# Mutating a nanobody against lactoylglutathione lyase

The target was lactoylglutathione lyase from Pseudonocardia.

Target sequence: MDVGPPVIARISGAMLAVQDQDVMVGFFEKLGFCKTVDRALWPGARWVEVALPNAETSIVLTPARAYHREPDRLYTLTLSCHDLLATAETLRAAGIEVDGPTHEPSGSYIQVVDPEGRVLFVDDKADPAA

Starting nanobody, numbered sequentially along the chain: QVQLQESGGGLVQPGGSLRLSCAASGFTFSNSIMYWVRQAPEKGLEWVSTIGASGSTTYYKDSVKGRFTVSRDNAKNTLYLQMNSLKPEDAAQYYCATPGYGDGGREYRGQGTQVTVSS

The two are predicted to dock like this:
Amino acid sequence: MDVGPPVIARISGAMLAVQDQDVMVGFFEKLGFCKTVDRALWPGARWVEVALPNAETSIVLTPARAYHREPDRLYTLTLSCHDLLATAETLRAAGIEVDGPTHEPSGSYIQVVDPEGRVLFVDDKADPAA
Amino acid sequence: QVQLQESGGGLVQPGGSLRLSCAASGFTFSNSIMYWVRQAPEKGLEWVSTIGASGSTTYYKDSVKGRFTVSRDNAKNTLYLQMNSLKPEDAAQYYCATPGYGDGGREYRGQGTQVTVSS
Repeated sequence: MDVGPPVIARISGAMLAVQDQDVMVGFFEKLGFCKTVDRALWPGARWVEVALPNAETSIVLTPARAYHREPDRLYTLTLSCHDLLATAETLRAAGIEVDGPTHEPSGSYIQVVDPEGRVLFVDDKADPAA
Repeated sequence: QVQLQESGGGLVQPGGSLRLSCAASGFTFSNSIMYWVRQAPEKGLEWVSTIGASGSTTYYKDSVKGRFTVSRDNAKNTLYLQMNSLKPEDAAQYYCATPGYGDGGREYRGQGTQVTVSS
């Protein structure tokens, strides 16, 4: 196939402005993410990233208060899992508030509440092959 | 059709209390995560509180923690926000909301109810 390399190589990160970076790292670790970056920028401000193993994209947890901003109210991304019921069960056992599974014409999903009260949608589309 | 209707706002002195209500219809309320947001004049929407579907888990913005209590009565399809020790900075239009999945929208909100705190 004669397809040249794309001009853009990857989506490197998705930003989420948070109230407490350490609390949010702990939440994402329960979802299977690892903290991949944690470095100081200036007093009271850290650059923090979490990512799934071998993922090309990270979630950047930005410190809303140090940036003089409100924490983000909503997620702009969704996640996928292989098994909604098993995932819900695992997350509930870890103390996370989970609603669902829910089955709608738009898809099947669970809703996961993060420690700062945002709702994160997780669908069952981890296997893209038909 | 999802419908949310807030009530219970009004004028209160600093340190006073109000209880907001949100009547819900058009969806299975008892299966839905609900939250409160507010909007002061010339400002964006600000998250206040989230409550899980059963009502057992609650979350609060730091500045209202200890003063506000979110609750729900799933038999009455009603969400509540008890607001105590009100401050001038709490004055806003308050909305109840529920998240939406799919292409249409990311949340459903009511028309809101006004909370005014006299200084």

Nothing here was measured: every structure and every effect on binding was predicted.

Step 1. For this binder, Pro99Leu helped predicted binding greatly. The proline, in CDR3, had rested against the target's Val119 and Phe121. Leucine kept both contacts and also reached Leu74, so its longer side chain probably filled this hydrophobic patch more completely. The variant became the parent, the design on which further mutations were made.

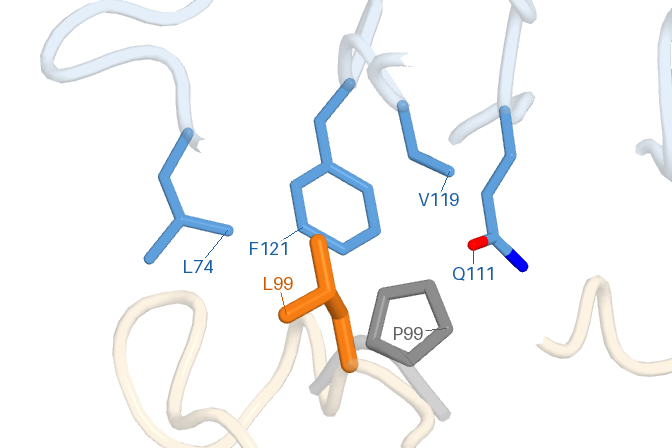
Pro99Leu beside target Leu74, Gln111, Val119 and Phe121, with the old side chain gray, the new one orange and target residues blue. Throughout, dashed lines are the polar contacts of just the one model drawn; a bond that most other predictions lack is treated as absent in the text.

Step 2. The Ile33Phe and Thr57Glu mutations severely compromised predicted affinity and were dropped. In CDR1, phenylalanine kept the isoleucine's contacts with target Asp99, Gln111, Val113 and Val119 and added Glu97. In CDR2, Thr57 had hydrogen-bonded to that same Glu97, and glutamate replaced the bond with a like charge. Repulsion was a plausible cause, though the bulkier ring may have shared the blame.

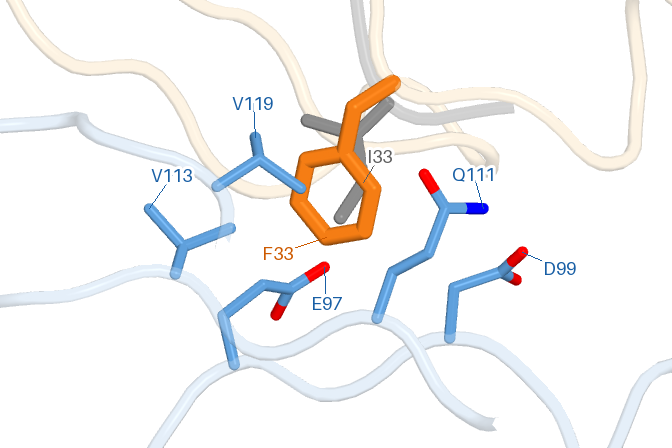
Ile33Phe with target Glu97, Asp99, Gln111, Val113 and Val119.

Step 3. Gly105Val appeared to impair binding in the model, so the parent stayed. This CDR3 glycine had only grazed target Phe121. Valine settled against the ring, but the binder's Tyr101 lost contact with target Gly107, suggesting that a branched side chain here disturbed the loop.

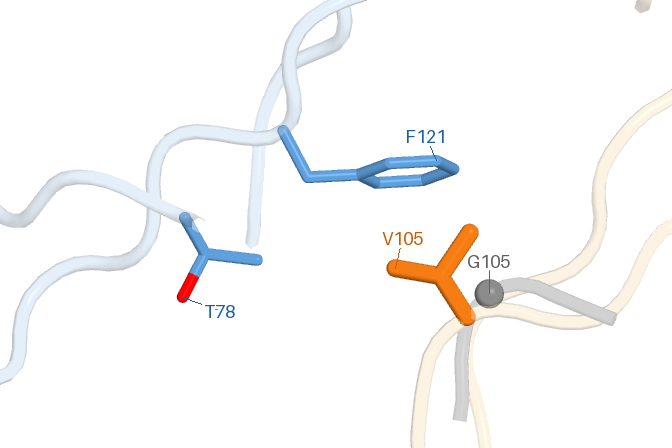
Gly105Val with target Thr78 and Phe121.

Step 4. For this binder, Thr50Ala hindered predicted binding and was set aside. The CDR2 threonine had lain against target Gly117 and hydrogen-bonded to its backbone, whereas alanine made no lasting contact. The binder's Trp47 and Tyr59 also lost touch with target Glu116 and Pro115, respectively. New contacts elsewhere apparently could not make up for a looser hold on this target turn.

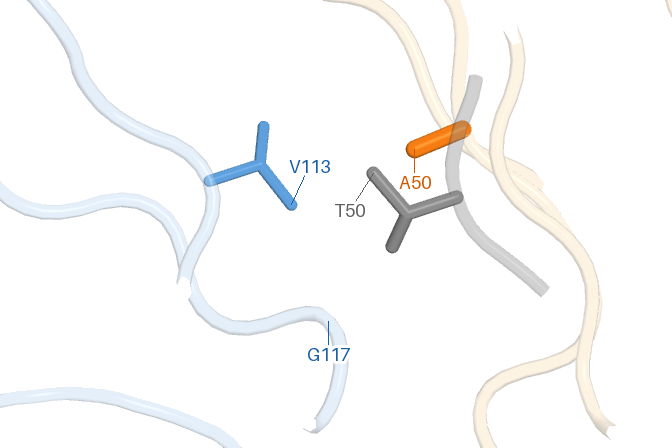
Thr50Ala with target Val113 and Gly117.

Step 5. The Tyr59Ala, Tyr101Pro and Gly105Ser mutations sharply reduced computed affinity and were discarded. Tyr59 in CDR2 had covered target Glu97, Val113, Pro115 and Gly117, while Tyr101 in CDR3 had met target Gly107, Tyr109, Phe121 and Asp123. Their replacements hardly reached the surface, and Ser105 found no stable partner. Losing two aromatic rings probably drove the result, but the three effects could not be separated.

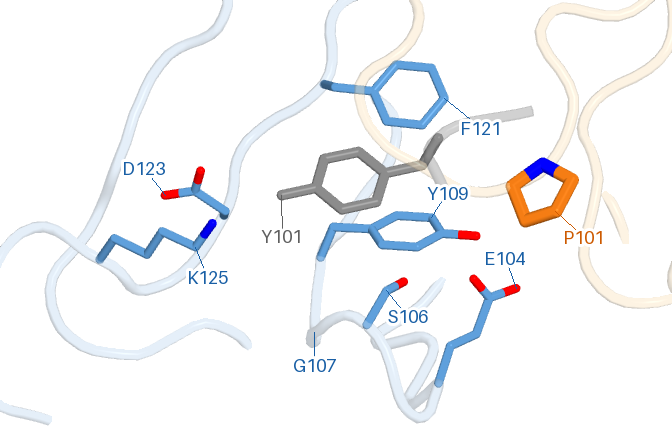
Tyr101Pro with target residues including Glu104, Gly107, Tyr109, Phe121 and Asp123.

Step 6. Tyr101Gly appeared to impair modelled binding severely, leaving the parent in place. Glycine gave up the ring's close packing and the hydrogen bond to target Asp123, keeping only faint contact with Glu104, Tyr109 and Phe121. Made alone, this mutation showed how heavily the prediction depended on the binder's Tyr101.

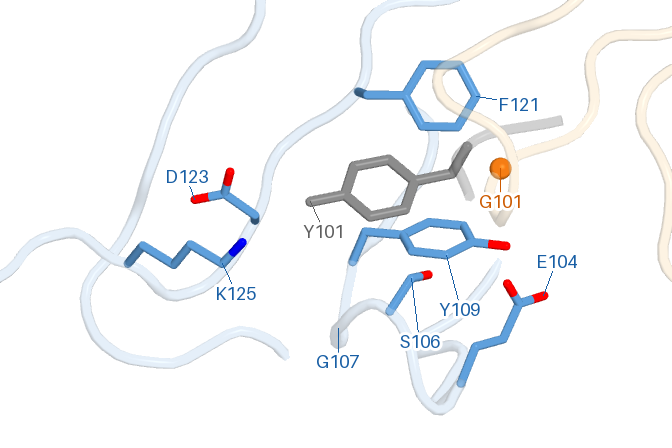
Tyr101Gly with target residues including Gly107, Tyr109, Phe121 and Asp123.

Step 7. For this binder, Ser32Asn and Gly102Ser together helped predicted binding, and both were carried forward. Position 32 in CDR1 stayed at the fringe of the interface. In CDR3, Ser102 hydrogen-bonded to target Glu104 and Ser106, which glycine had merely brushed, making it the likelier contributor. The binder's Asn31 also gained a backbone hydrogen bond to target Gln111, although Tyr101 lost its contact with target Gly107 and its bond to Asp123.

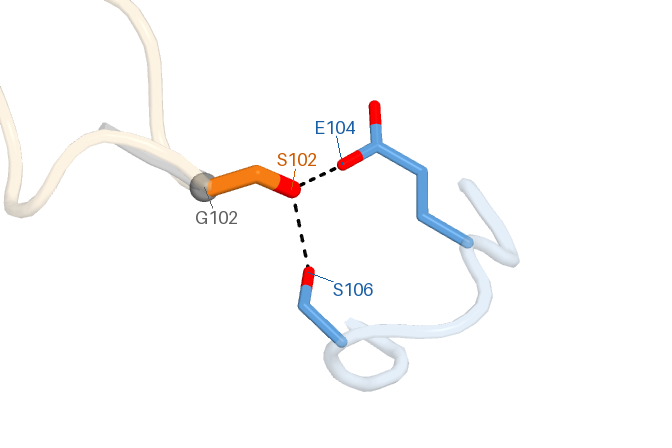
Gly102Ser with target Glu104 and Ser106.

Step 8. The Glu107Asp mutation badly compromised predicted affinity and was not kept. Both acids at this CDR3 position formed a salt bridge with target Arg73, so the contacts did not explain the loss. The shorter aspartate may have made that bridge with poorer geometry.

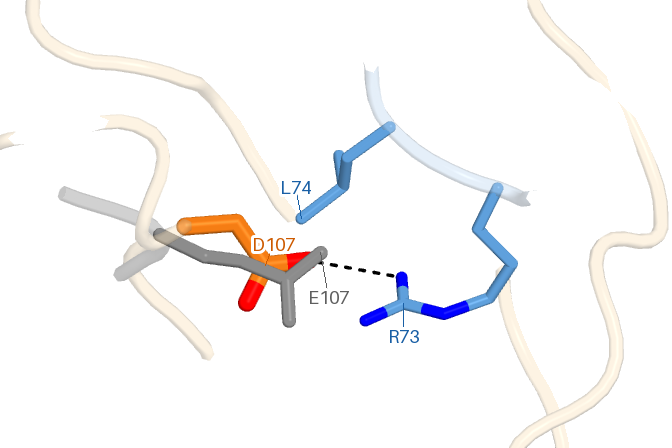
Glu107Asp with target Arg73 and Leu74.

Step 9. Asn32Tyr with Gly52Ser appeared to have essentially no effect on computed binding, and the parent stood. Tyr32 formed a hydrogen bond to target Glu104, where asparagine had only skimmed Gln111. Ser52 in CDR2 made firmer contact with target Glu97, and the binder's Tyr101 regained its bond to target Asp123. Why these additions brought no net gain was unclear.

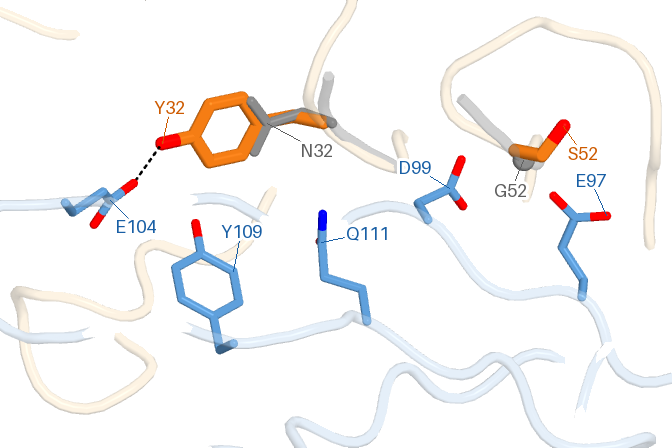
Asn32Tyr and Gly52Ser with target Glu97, Asp99, Glu104, Tyr109 and Gln111.

Step 10. For this binder, Gly52Ser, Ser56Asp and Tyr59Val, all in CDR2, jointly helped predicted binding and gave the next parent. Ser52 turned a marginal contact with target Glu97 into a hydrogen bond, while position 56, previously free of the target, brought a like charge near that acid. Val59 sat against target Glu116 and Gly117, a smaller footprint than the tyrosine's. Nearby, the binder's Ile33 traded target Asp99 for Val112, Tyr35 gained target Val119, and Thr50 gained target Val113. The new bond and closer hydrophobic packing may have outweighed any repulsion, but no single mutation could be credited.

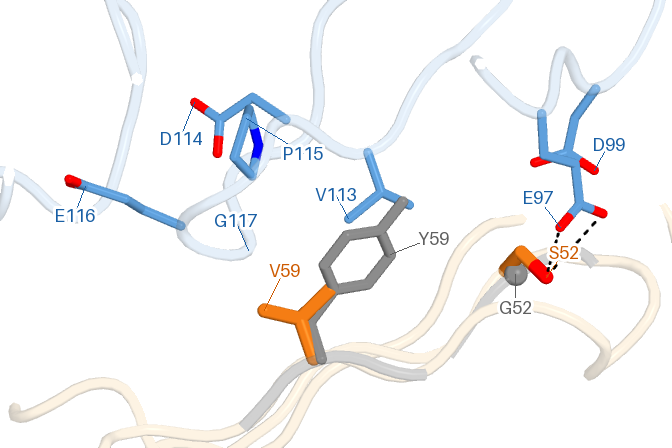
Tyr59Val and Gly52Ser with target residues including Glu97, Val113, Pro115, Glu116 and Gly117.

Step 11. The Tyr35Trp and Ser54His mutations greatly weakened predicted affinity and were dropped. In CDR1, tryptophan met target Val119 as tyrosine had. In CDR2, histidine forfeited the serine's hydrogen bond to target Glu97. The binder's Ile33 and Leu99 lost target Val112 and Leu74, respectively, and Tyr101 lost the bond to target Asp123 that it had in this parent. Either larger side chain could have nudged the interface out of place.

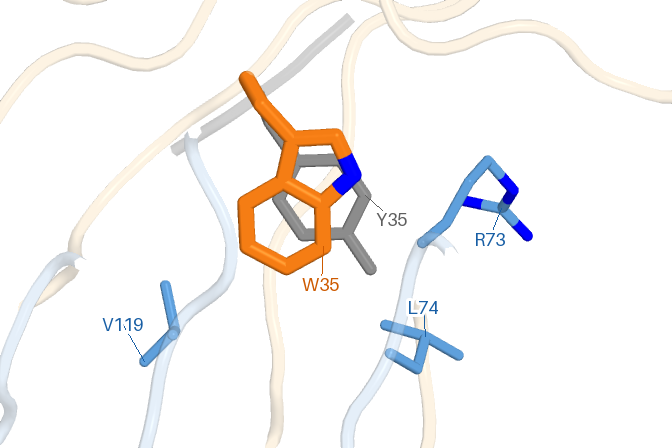
Tyr35Trp with target Arg73, Leu74 and Val119.

Step 12. Tyr101Asp with Ser102Gly appeared to impair modelled binding drastically, so the parent was retained. The variant could not be placed reliably on the target, leaving its contacts unknown. It lacked both the ring that had met target Tyr109 and Phe121 and the hydroxyl that had bonded to Glu104 and Ser106. An acid near target Asp123 may have added to the cost.

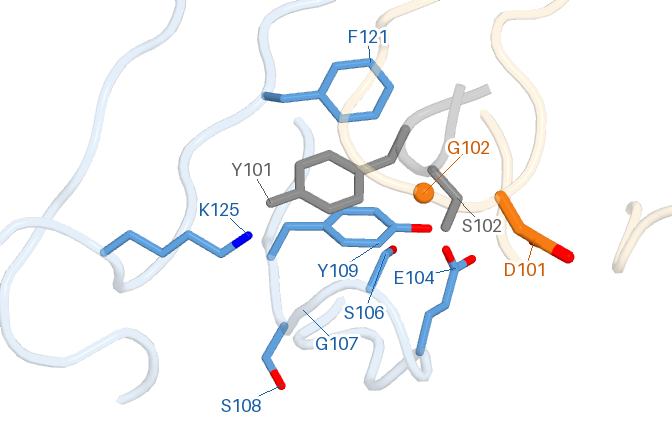
Tyr101Asp and Ser102Gly, laid onto the parent's pose, with target residues including Glu104, Ser106, Tyr109 and Phe121.

Step 13. For this binder, Ile33Ala, Tyr101Glu and Glu107Ser strongly hindered predicted binding and were discarded. No trustworthy model of the complex emerged. In the parent, these residues had supplied packing against three target valines, the aromatic contact with target Tyr109 and Phe121, and the salt bridge to target Arg73. Removing all three presumably left too little to hold the nanobody in place.

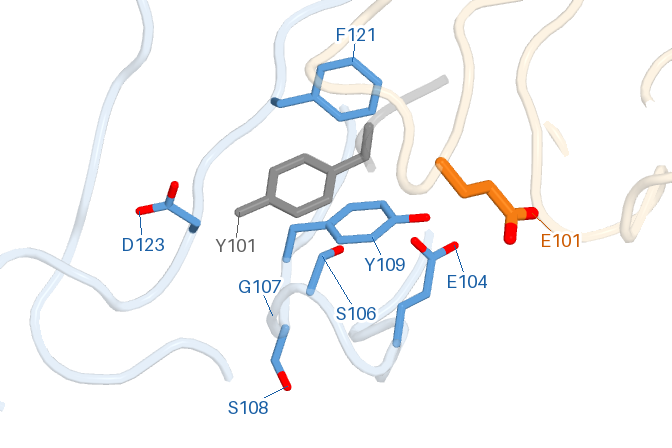
Tyr101Glu, laid onto the parent's pose, with target residues including Glu104, Tyr109, Phe121 and Asp123.

Step 14. The Asn32Ser mutation spared predicted affinity, and with little to choose between them, the parent kept Asn32. Either side chain only brushed target Gln111. Because this undid half of step 7 at no clear cost, it pointed to Gly102Ser as the source of that earlier gain.

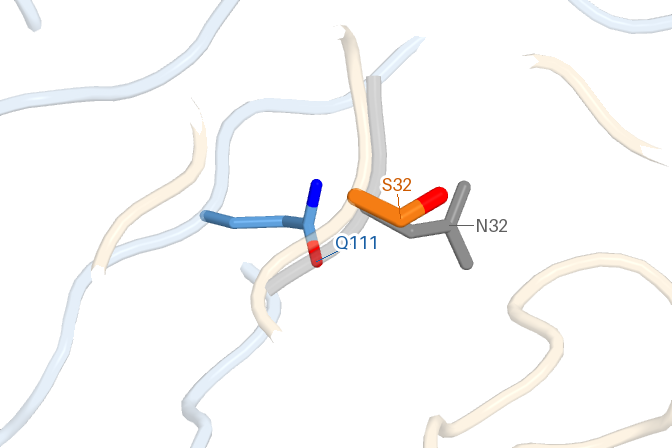
Asn32Ser with target Gln111.

Step 15. Ala53Arg with Tyr101Gly appeared to impair computed binding heavily, and neither was kept. Ala53 in CDR2 had nestled against target Asp99 and made a backbone hydrogen bond to it, but the variant's position on the target was too uncertain to give new contacts. Tyr101Gly had been very costly alone in step 6, so the arginine's own effect remained unknown.

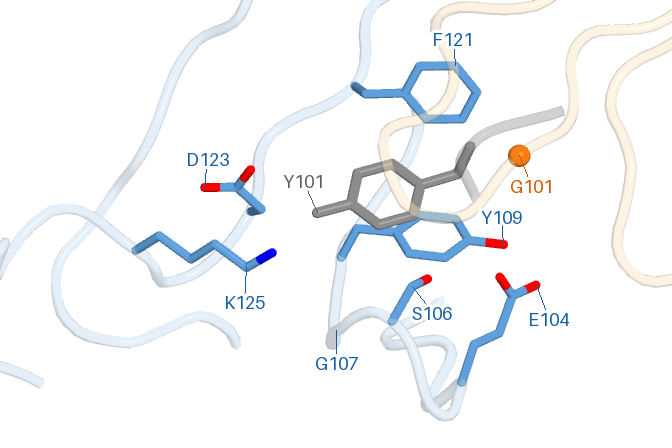
Tyr101Gly, laid onto the parent's pose, with target residues including Gly107, Tyr109, Phe121 and Asp123.

Step 16. For this binder, Ile33Asn, Tyr101Phe and Ser102Gly hindered predicted binding severely, and the parent stayed. The model found no dependable arrangement for the complex. Phenylalanine preserved the ring but lacked the hydroxyl that had bonded to target Asp123, glycine removed the serine's bonding group, and asparagine put a polar group where isoleucine had met the target's valines. Whether phenylalanine alone would have been tolerated was left open.

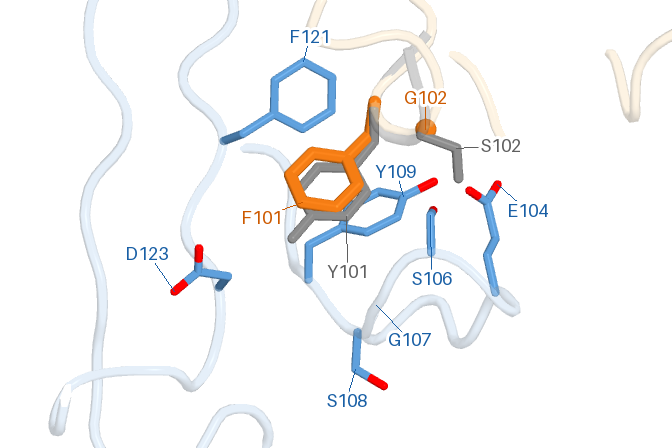
Tyr101Phe and Ser102Gly with target residues including Glu104, Ser106, Tyr109, Phe121 and Asp123.

The best design overall came from step 10 and was predicted to bind far better than the starting nanobody, with a confidently modelled interface. It carried Ser32Asn, Gly52Ser, Ser56Asp, Tyr59Val, Pro99Leu and Gly102Ser.

Final sequence: QVQLQESGGGLVQPGGSLRLSCAASGFTFSNNIMYWVRQAPEKGLEWVSTISASGDTTVYKDSVKGRFTVSRDNAKNTLYLQMNSLKPEDAAQYYCATLGYSDGGREYRGQGTQVTVSS

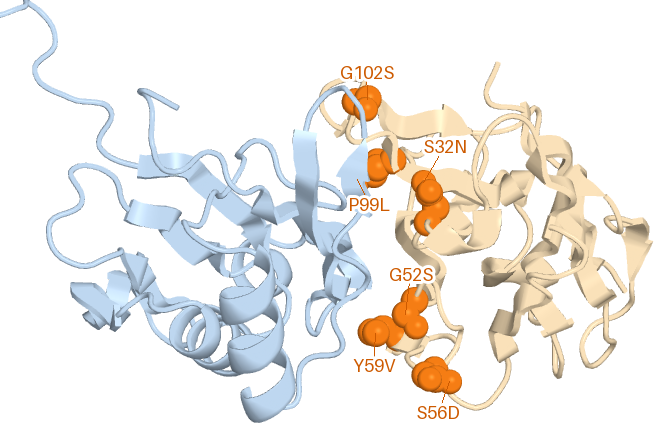
The whole final complex, with the target pale blue, the binder pale orange and side chains that differ from the start as orange spheres.

The predictions favored a binder that covered the target's hydrophobic strand residues. Leucine at binder position 99 spanned target Leu74, Val119 and Phe121, and tyrosine at 101 lay against target Tyr109 and Phe121 while bonding to Asp123. Isoleucine at 33 covered the target's valines, though it was never mutated alone.

Around that core, the predictions favored small hydroxyl side chains on the binder: Thr50 for the backbone of target Gly117, Ser102 for target Glu104 and Ser106, and, less certainly, Ser52, Ser54 and Thr57 for target Glu97. Target Arg73, cradled by the framework's Val37, Leu45 and Trp47, was better served by glutamate than aspartate at binder position 107. Position 32 was permissive, and valine served at 59 alongside its companion mutations. The predictions argued against stripping the ring from binder position 101, removing the hydroxyl at 50 or putting valine at 105, and, on evidence from paired mutations only, against an acid at 57 or extra bulk at 33, 35 and 54.